The starting design is an antibody Fv with these VH and VL sequences: VH: EVQLQQSGPELVKPGASVKISCKASGYTFTKYLMNWMKQSPEKSLEWIGEIDANDGDTTDNQKFKAKATLTVDKSSSTAYMQLKSLTSEDSAVYYCARSFFKYWGQGTSVTVSS VL: DIVLTQSPASLAVSLGQRATISCRASESVSLGKSNSLQWYQQKPGQPPKVLIYAASNLASGVPARFSGSGSGTDFSLNIHPVEEDDIAMYFCQQLWDTPYTFGGGTKLEIK

Its target is an acyl-coenzyme A amino acid N-acyltransferase 2-like protein from Saccostrea, possibly a single domain of it: MSKVKITVKPREALVDERVHIEVEGLPQNKPITIKASFQEEGLRFCSYECFTSTEGGHVVVERHVSVQGTYTGVESMGLFWSMKPEPFQRQHIRLLKRNVITPIVMTIAVYEGHLCWDELFDPPTKPVATSKVYRWYKHESVRREKVREGNIRGVLFTPSGPGPFPGIIDMFGSGGSVFEQRGALLTSKGFCVLSLAFFAYDDIYSMK

This is the structural model for those sequences.
Amino acid sequence: MSKVKITVKPREALVDERVHIEVEGLPQNKPITIKASFQEEGLRFCSYECFTSTEGGHVVVERHVSVQGTYTGVESMGLFWSMKPEPFQRQHIRLLKRNVITPIVMTIAVYEGHLCWDELFDPPTKPVATSKVYRWYKHESVRREKVREGNIRGVLFTPSGPGPFPGIIDMFGSGGSVFEQRGALLTSKGFCVLSLAFFAYDDIYSMK
Amino acid sequence: EVQLQQSGPELVKPGASVKISCKASGYTFTKYLMNWMKQSPEKSLEWIGEIDANDGDTTDNQKFKAKATLTVDKSSSTAYMQLKSLTSEDSAVYYCARSFFKYWGQGTSVTVSS
Amino acid sequence: DIVLTQSPASLAVSLGQRATISCRASESVSLGKSNSLQWYQQKPGQPPKVLIYAASNLASGVPARFSGSGSGTDFSLNIHPVEEDDIAMYFCQQLWDTPYTFGGGTKLEIK
């Protein structure tokens, strides 16, 4: 058996950036499963895709067809946004990373054969290869500070460097909490973002 | 504040080994990769490898595979690089740097002389 | 290994003028709109300092007179206007594929 290699390019990226995932050294024309998994605060999430390896012993996620899994067809980023709770834990929860300062650390694992959903929590065989992908909501150059001014509650994300920056006021529709993921990401793209709690409708700001 | 404090300069003889430390503070050590670089006089920087501080998993530059061994000690938030079988070509400044390379250690000078 | 070729190796520029440094990769370091290339400044006795991340984004604490552009295999760092504090070595680095290689460097001087 050839040594199976997973190549991820780039291994560290912002969450909205594409990544290339390729597996080589596989047996020719064989069923293969690629699983992506993530764990935060005791909760485990995964996605999986089932492929048939090429005659060259390759699978390229962005080019090859997933015949079954948490998605089917050709989806370059499907492993990341088709994640759902692993079996044998609380279901019907959304993957939400509350700490935007640390990365999402995803494990990519390759298995021979096509796994079914119930096997993803405790696969029957060891993976033939694993790799990690590191994804960030917030680039390290972004400043984050809490805002508490009168009735205003939110988080201000400021790009580094000199201003002025284009400003965005970001409001999330769920009661009273601040949804930081979008603010952190947009600020990493050069916007000054004030992410507000839902009940601050009257406090629209232009940021400079 | 994120800080990476490297161990002091090393003067060693050919054939010896040296272990450079990089002590991290001001962040959650186990959530990041630690990178190591070599910079010789009048040469560009060379990436030696990276280590995941959580489980010790490494990705190494093949050029340095036989020369450098990367480890971590989670309890002390310290990354280590051991250089073995030293020659004069290993005389350089060595740096650690966290993911995305914004935060660097101050550098550790290694001098190999006979 | 992805080879990064910087040019020129040395550059002398008058104060207030524009300095342009090129970095060419032996293969693409981009996917879609994402560019896995960084620029660094290094002064003697100091570690490198990130100037530009993702080819075009200004890093924290870096003046707006620095800018980056490019995609695929061809990238540029611009400094305008050049100031005396900009006398340093400049490096590009790709973060696309391991090993994470660096360019050979460009020395910027004031003429």

Binder residues are marked VH or VL and numbered sequentially along each chain; unmarked residues are the target's. Every structure and effect on binding here is a computed estimate, and nothing has been measured.

VH forms salt bridges with R11, K132 and E140 and rests against Y134 and W136. VL covers K9, P10 and E17 to H20 on one side, and reaches H139, S141, S160 and P162 on the other. Each trial is compared with the parent, the best design so far.

VL S60, just past CDR-L2, lies against S141 and S160, hydrogen bonding to the latter through its backbone. Which binds more strongly, VL S60->G or the parent? Neither; the predictions look equivalent. Glycine loses the packing but keeps the backbone bond, so the serine side chain probably adds little.

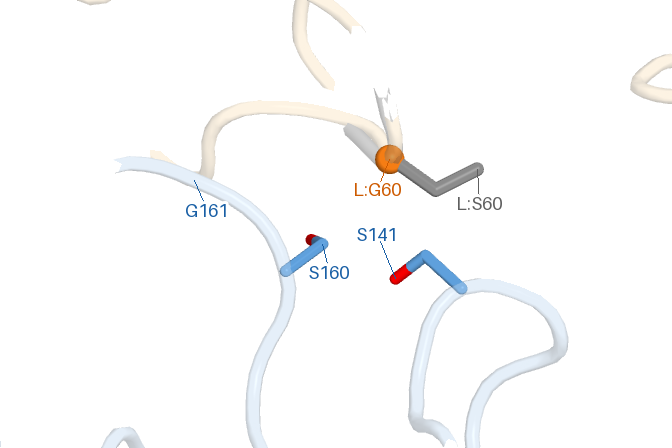
VL S60->G beside S141, S160 and G161, with the old side chain gray, the new one orange and target residues blue. Throughout, dashed lines are the polar contacts of just the one model drawn; the description keeps to bonds found in a majority of the models.

VL A59 in CDR-L2 only grazes S141 and S160. Is VL A59->I an upgrade? No, more of a predicted sidegrade. Isoleucine also brushes H139 and G161 but settles against nothing, so its extra bulk seems to go unused.

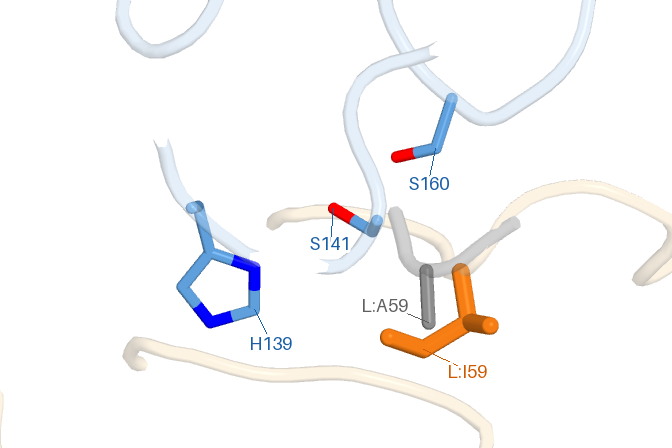
VL A59->I near H139, S141 and S160.

Its neighbor VL L58 makes faint contact with S160 and P162. Does binding get better or worse with VL L58->Y? Better, the prediction says. Tyrosine lies along S160, G161 and P162, and VH Y32 picks up P103. A flat ring plausibly suits this loop, where glycine exposes the backbone and proline offers a ring to stack on. This becomes the parent.

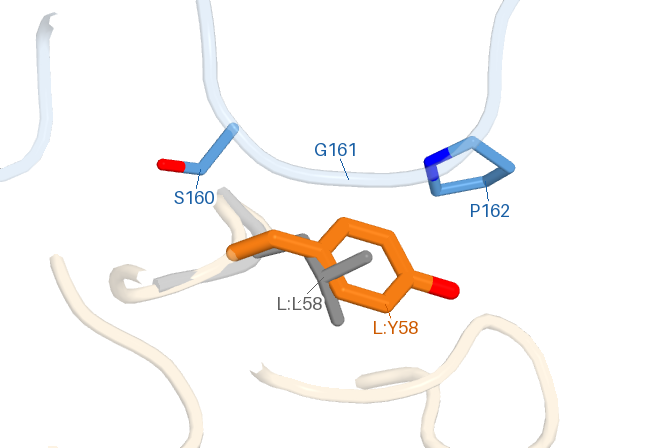
VL L58->Y with S160, G161 and P162.

VL S34 in CDR-L1 rests against E17. How does VL S34->N rank against the parent? They are modelled as equivalent. Asparagine meets the same glutamate without adding a bond, while VH Y32 loses P103 and VH Y103 loses E140. One small polar residue apparently serves as well as the other.

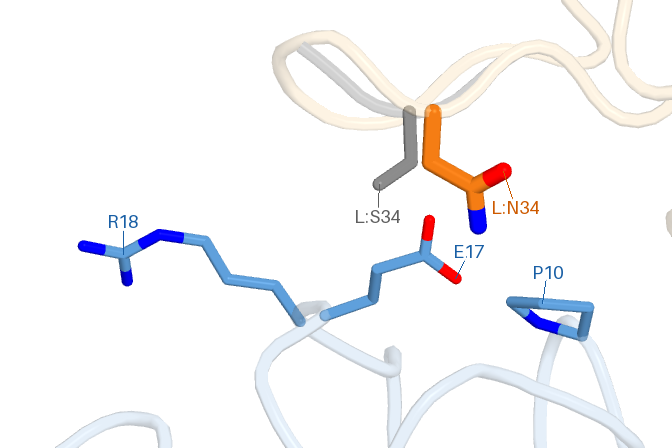
VL S34->N near P10, E17 and R18.

In the same loop, VL L31 covers R18, V19 and H20. Would VL L31->D be an upgrade? No, predicted binding holds level. Aspartate keeps R18 and hydrogen bonds to its backbone, but gives up V19 and H20 and brings negative charge near E17. Gains and losses may cancel, or the position may matter little.

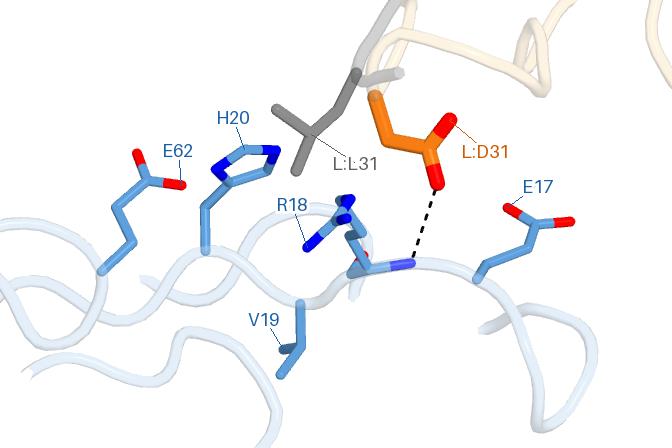
VL L31->D among E17, R18, V19, H20 and E62.

VL S36, also in CDR-L1, hardly reaches P10. Is binding better or worse with VL S36->V? Neither, by the prediction. Valine does pack against P10, but the added nonpolar contact is perhaps too small to count, and VH Y103 slips off E140.

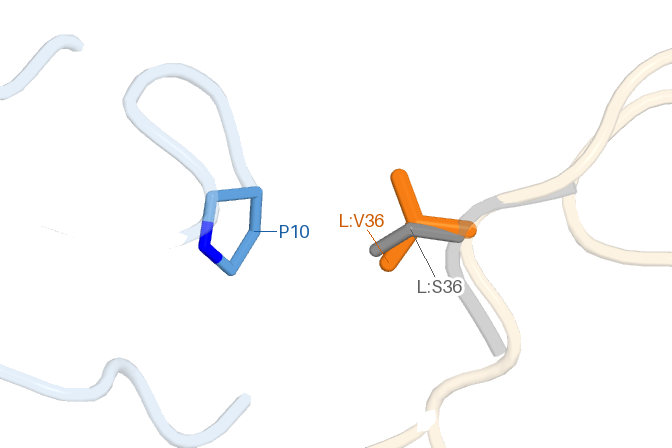
VL S36->V next to P10.

Back at VL A59, with its light touch on S141 and S160, which is stronger, VL A59->P or the parent? The parent is predicted to bind more strongly. Proline meets G190 instead, and VL Y58 loses S160 and G161. Since isoleucine is tolerated, size is an unlikely cause; proline's restricted backbone probably pulls the neighboring tyrosine out of place. The parent stays.

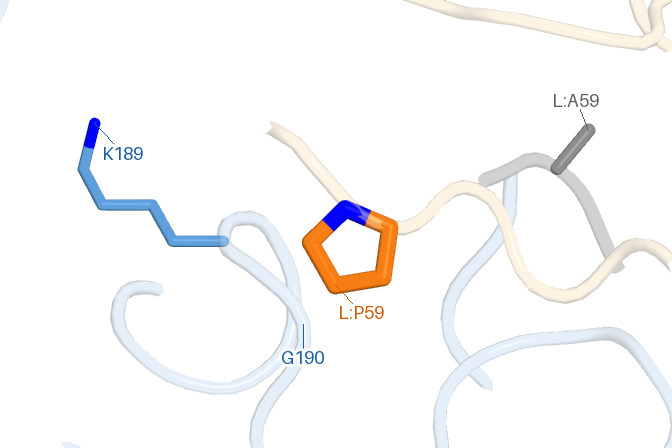
VL A59->P near K189 and G190, with the old binder laid onto the new pose.

VL L31 lies over R18 to H20, and VL S34 against E17. Is VL L31->G with VL S34->D an upgrade? No, the pair is a computed sidegrade. Glycine scarcely reaches R18, while aspartate forms a salt bridge with K189 but sits close to the like-charged E17. The bridge may offset the repulsion and lost packing, though the swaps cannot be judged separately.

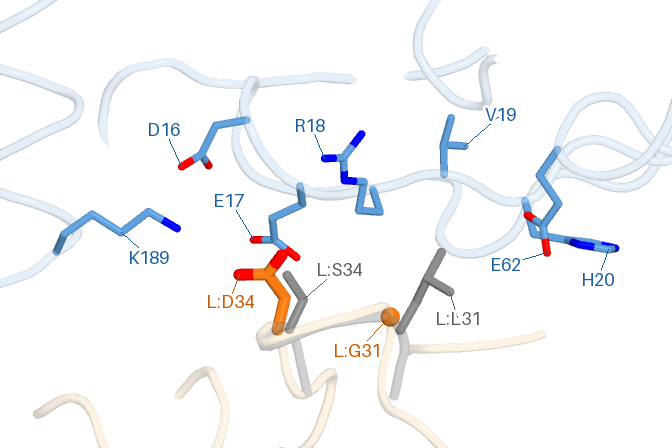
VL L31->G and VL S34->D with D16 to H20, E62 and K189.

VH S99 in CDR-H3 hydrogen bonds to E12. Does VH S99->T help or hurt? Most likely neither, according to the model. Threonine packs against E12 and W136 without making that bond, and VL Y100 bonds to E12 instead. The glutamate still has a partner, which may explain the tie.

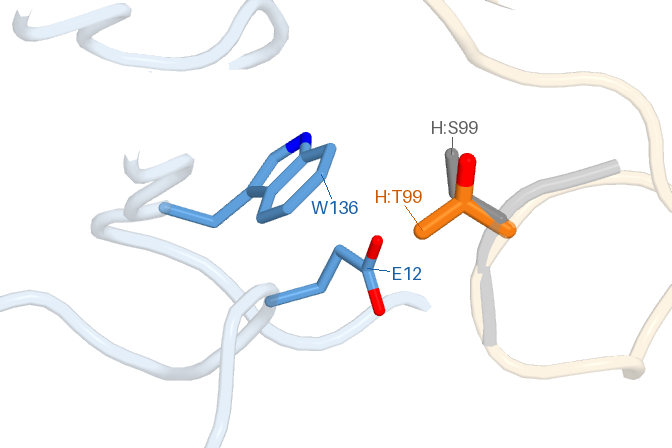
VH S99->T with E12 and W136.

VH K31 in CDR-H1 leans on T102. How does VH K31->P compare with the parent? The variant appears stronger in the prediction. Proline touches both T102 and P103, although VH Y32 lets go of P103 and VH Y103 of E140. A compact, rigid ring plausibly fits this uncharged patch better than a flexible lysine, and may steady the loop. The swap is carried forward.

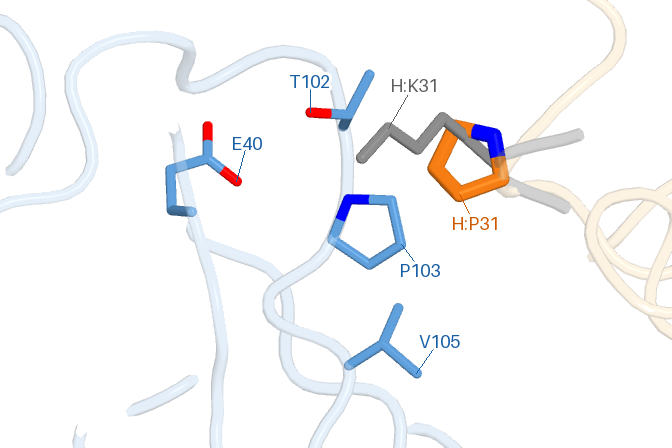
VH K31->P near E40, T102, P103 and V105.

VH K102 in CDR-H3 hydrogen bonds to the backbone of E140, while VL N57 in CDR-L2 has no steady contact. Is VH K102->G with VL N57->K an upgrade? Yes, a predicted upgrade. Glycine bonds to E140 through its own backbone, and the new lysine reaches the backbone of S188, despite the like charge of K189 nearby. VH Y103 regains E140, and VL Y53 bonds to S141. The fit around E140 may be closer, but neither swap can take the credit alone. Both join the parent.

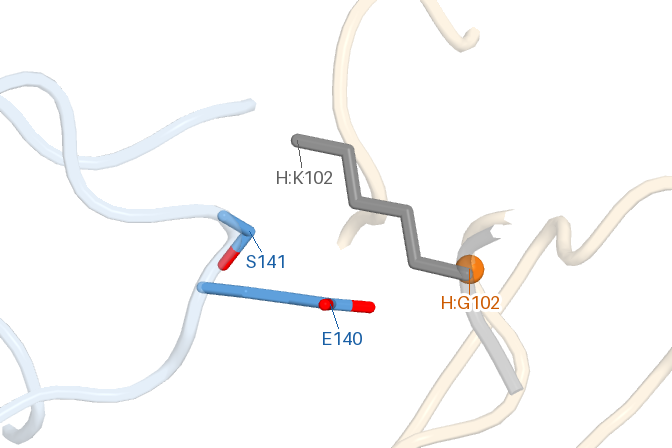
VH K102->G beside E140 and S141.

VL A59 still only skims S141 and S160. Does binding improve or decline with VL A59->E? Neither is expected. Glutamate finds no partner and sits near the like-charged E140, apparently at little cost, perhaps because it can turn toward solvent.

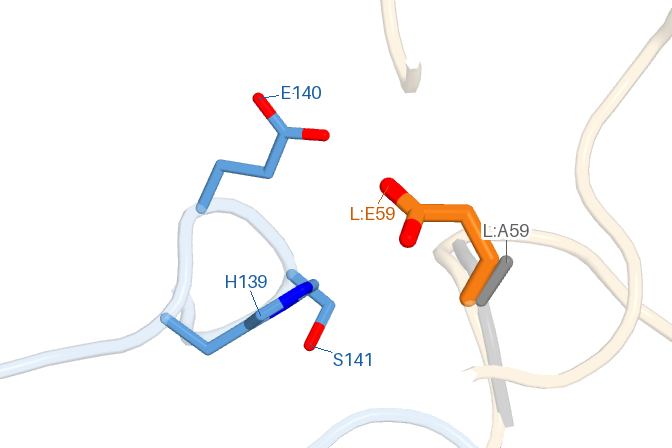
VL A59->E near H139, E140 and S141.

VH D52 in CDR-H2 forms a salt bridge with K132 and a hydrogen bond with Y134, and VL L31 covers R18 to H20. Which ranks higher, the parent or VH D52->F with VL L31->K? They look equivalent as modelled. Phenylalanine packs against V105, K132 and Y134, while lysine keeps the leucine's contacts and adds a salt bridge to E62. These gains may merely repay the lost aspartate bonds and the bond from VH S99 to E12, which also goes.

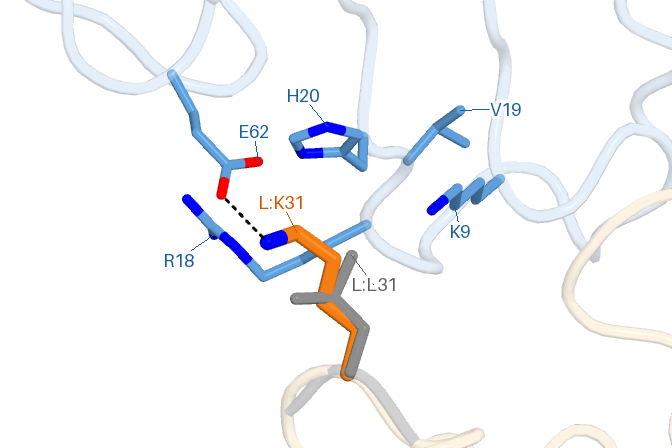
VL L31->K among K9, R18, V19, H20 and E62.

VL S36 is at the edge of P10, and VL W96 in CDR-L3 rests on K9 and P10. Is VL S36->Y with VL W96->Y an upgrade? No, another predicted sidegrade. VL Y96 keeps both contacts, and VL Y36 packs against P10 and hydrogen bonds to E17. However, VL S34 loses the bond it makes to E17 in this parent, so one donor seems simply to replace another.

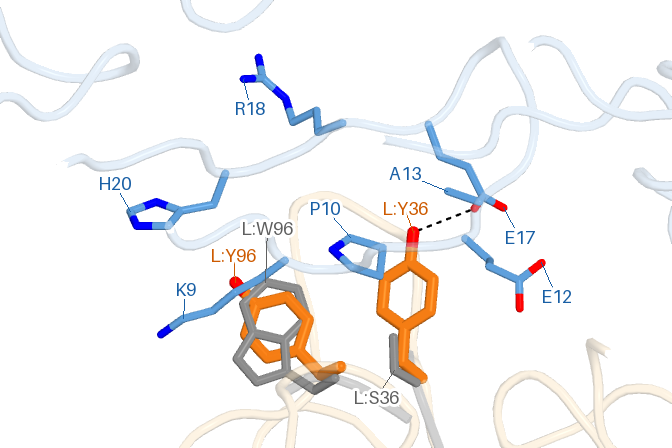
VL S36->Y and VL W96->Y with K9, P10, E12, A13, E17, R18 and H20.

VH L33 in CDR-H1 sits against E12 and Y134, while VL S60 now only brushes S141 and S160. Is binding better or worse with VH L33->H and VL S60->T? The prediction shows no real change. Histidine keeps Y134 and bonds to E12 as VH S99 stops doing so, probably an even exchange. Threonine stays on the periphery.

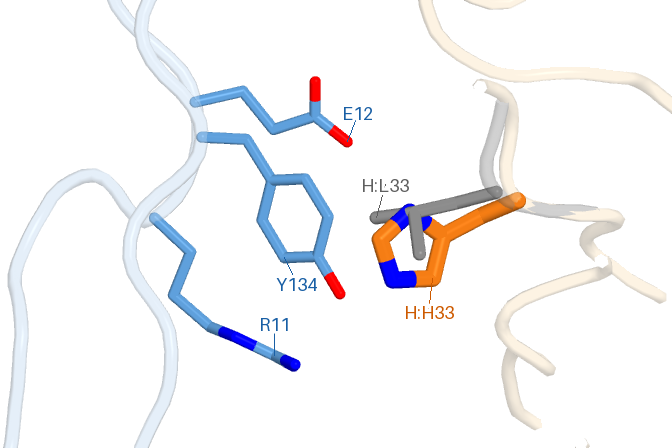
VH L33->H with R11, E12 and Y134.

VH D52 holds K132 and Y134, and VH T59 in CDR-H2 now scarcely meets R11. How does VH D52->F with VH T59->S rank against the parent? Computed binding is about the same. Serine stays just as loosely at R11, and phenylalanine again covers V105, K132 and Y134, suggesting that aromatic packing can stand in for the aspartate's polar bonds.

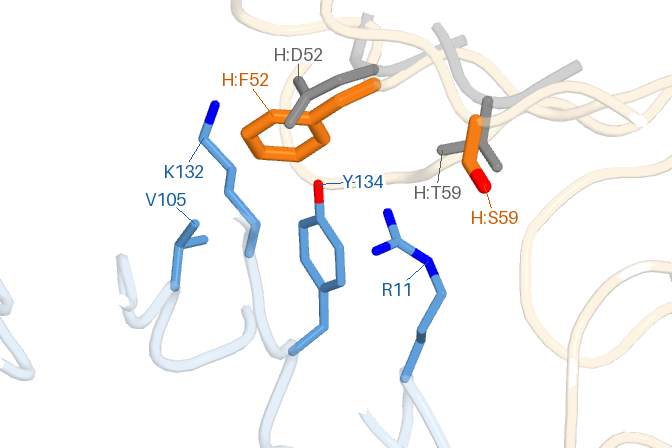
VH D52->F and VH T59->S with R11, V105, K132 and Y134.

The best design combines VL L58->Y, VH K31->P, VH K102->G and VL N57->K. It has a confidently modelled interface and is predicted to bind far better than the start: VH: EVQLQQSGPELVKPGASVKISCKASGYTFTPYLMNWMKQSPEKSLEWIGEIDANDGDTTDNQKFKAKATLTVDKSSSTAYMQLKSLTSEDSAVYYCARSFFGYWGQGTSVTVSS VL: DIVLTQSPASLAVSLGQRATISCRASESVSLGKSNSLQWYQQKPGQPPKVLIYAASKYASGVPARFSGSGSGTDFSLNIHPVEEDDIAMYFCQQLWDTPYTFGGGTKLEIK

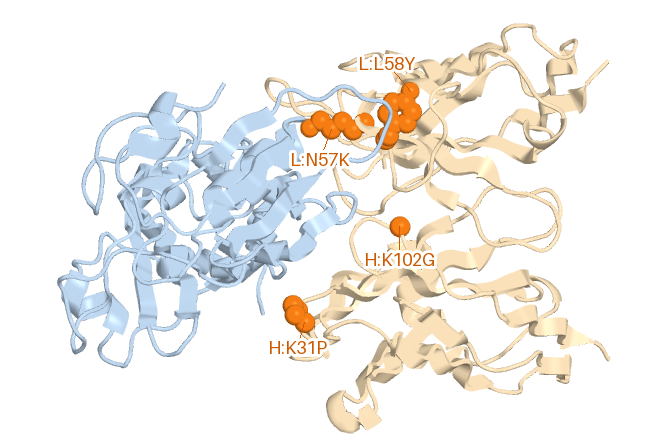
The final complex, with the target pale blue, the binder pale orange and side chains that differ from the start as orange spheres.

For this target, the predictions favor an aromatic ring at VL 58 along S160 to P162, a proline at VH 31 against T102 and P103, and, as a pair, glycine at VH 102 by E140 with lysine at VL 57 reaching S188.

The modelled interface also rests on salt bridges never varied here: VH E50 to R11, VH D55 to K132, VH R98 to E140 and VL D97 to K9. Aromatics at VH 32, VH 100, VH 103 and VL 53, likewise untested, cover W136, H139 and E140. VH 52 appears to accept an acid or a ring, and VL 96 either tryptophan or tyrosine.

The predictions argue against proline at VL 59, which seems to unseat VL Y58. They offer no reward for extra bulk or charge there, for the CDR-L1 swaps tried, or for trading one hydrogen bond donor for another at E12 or E17.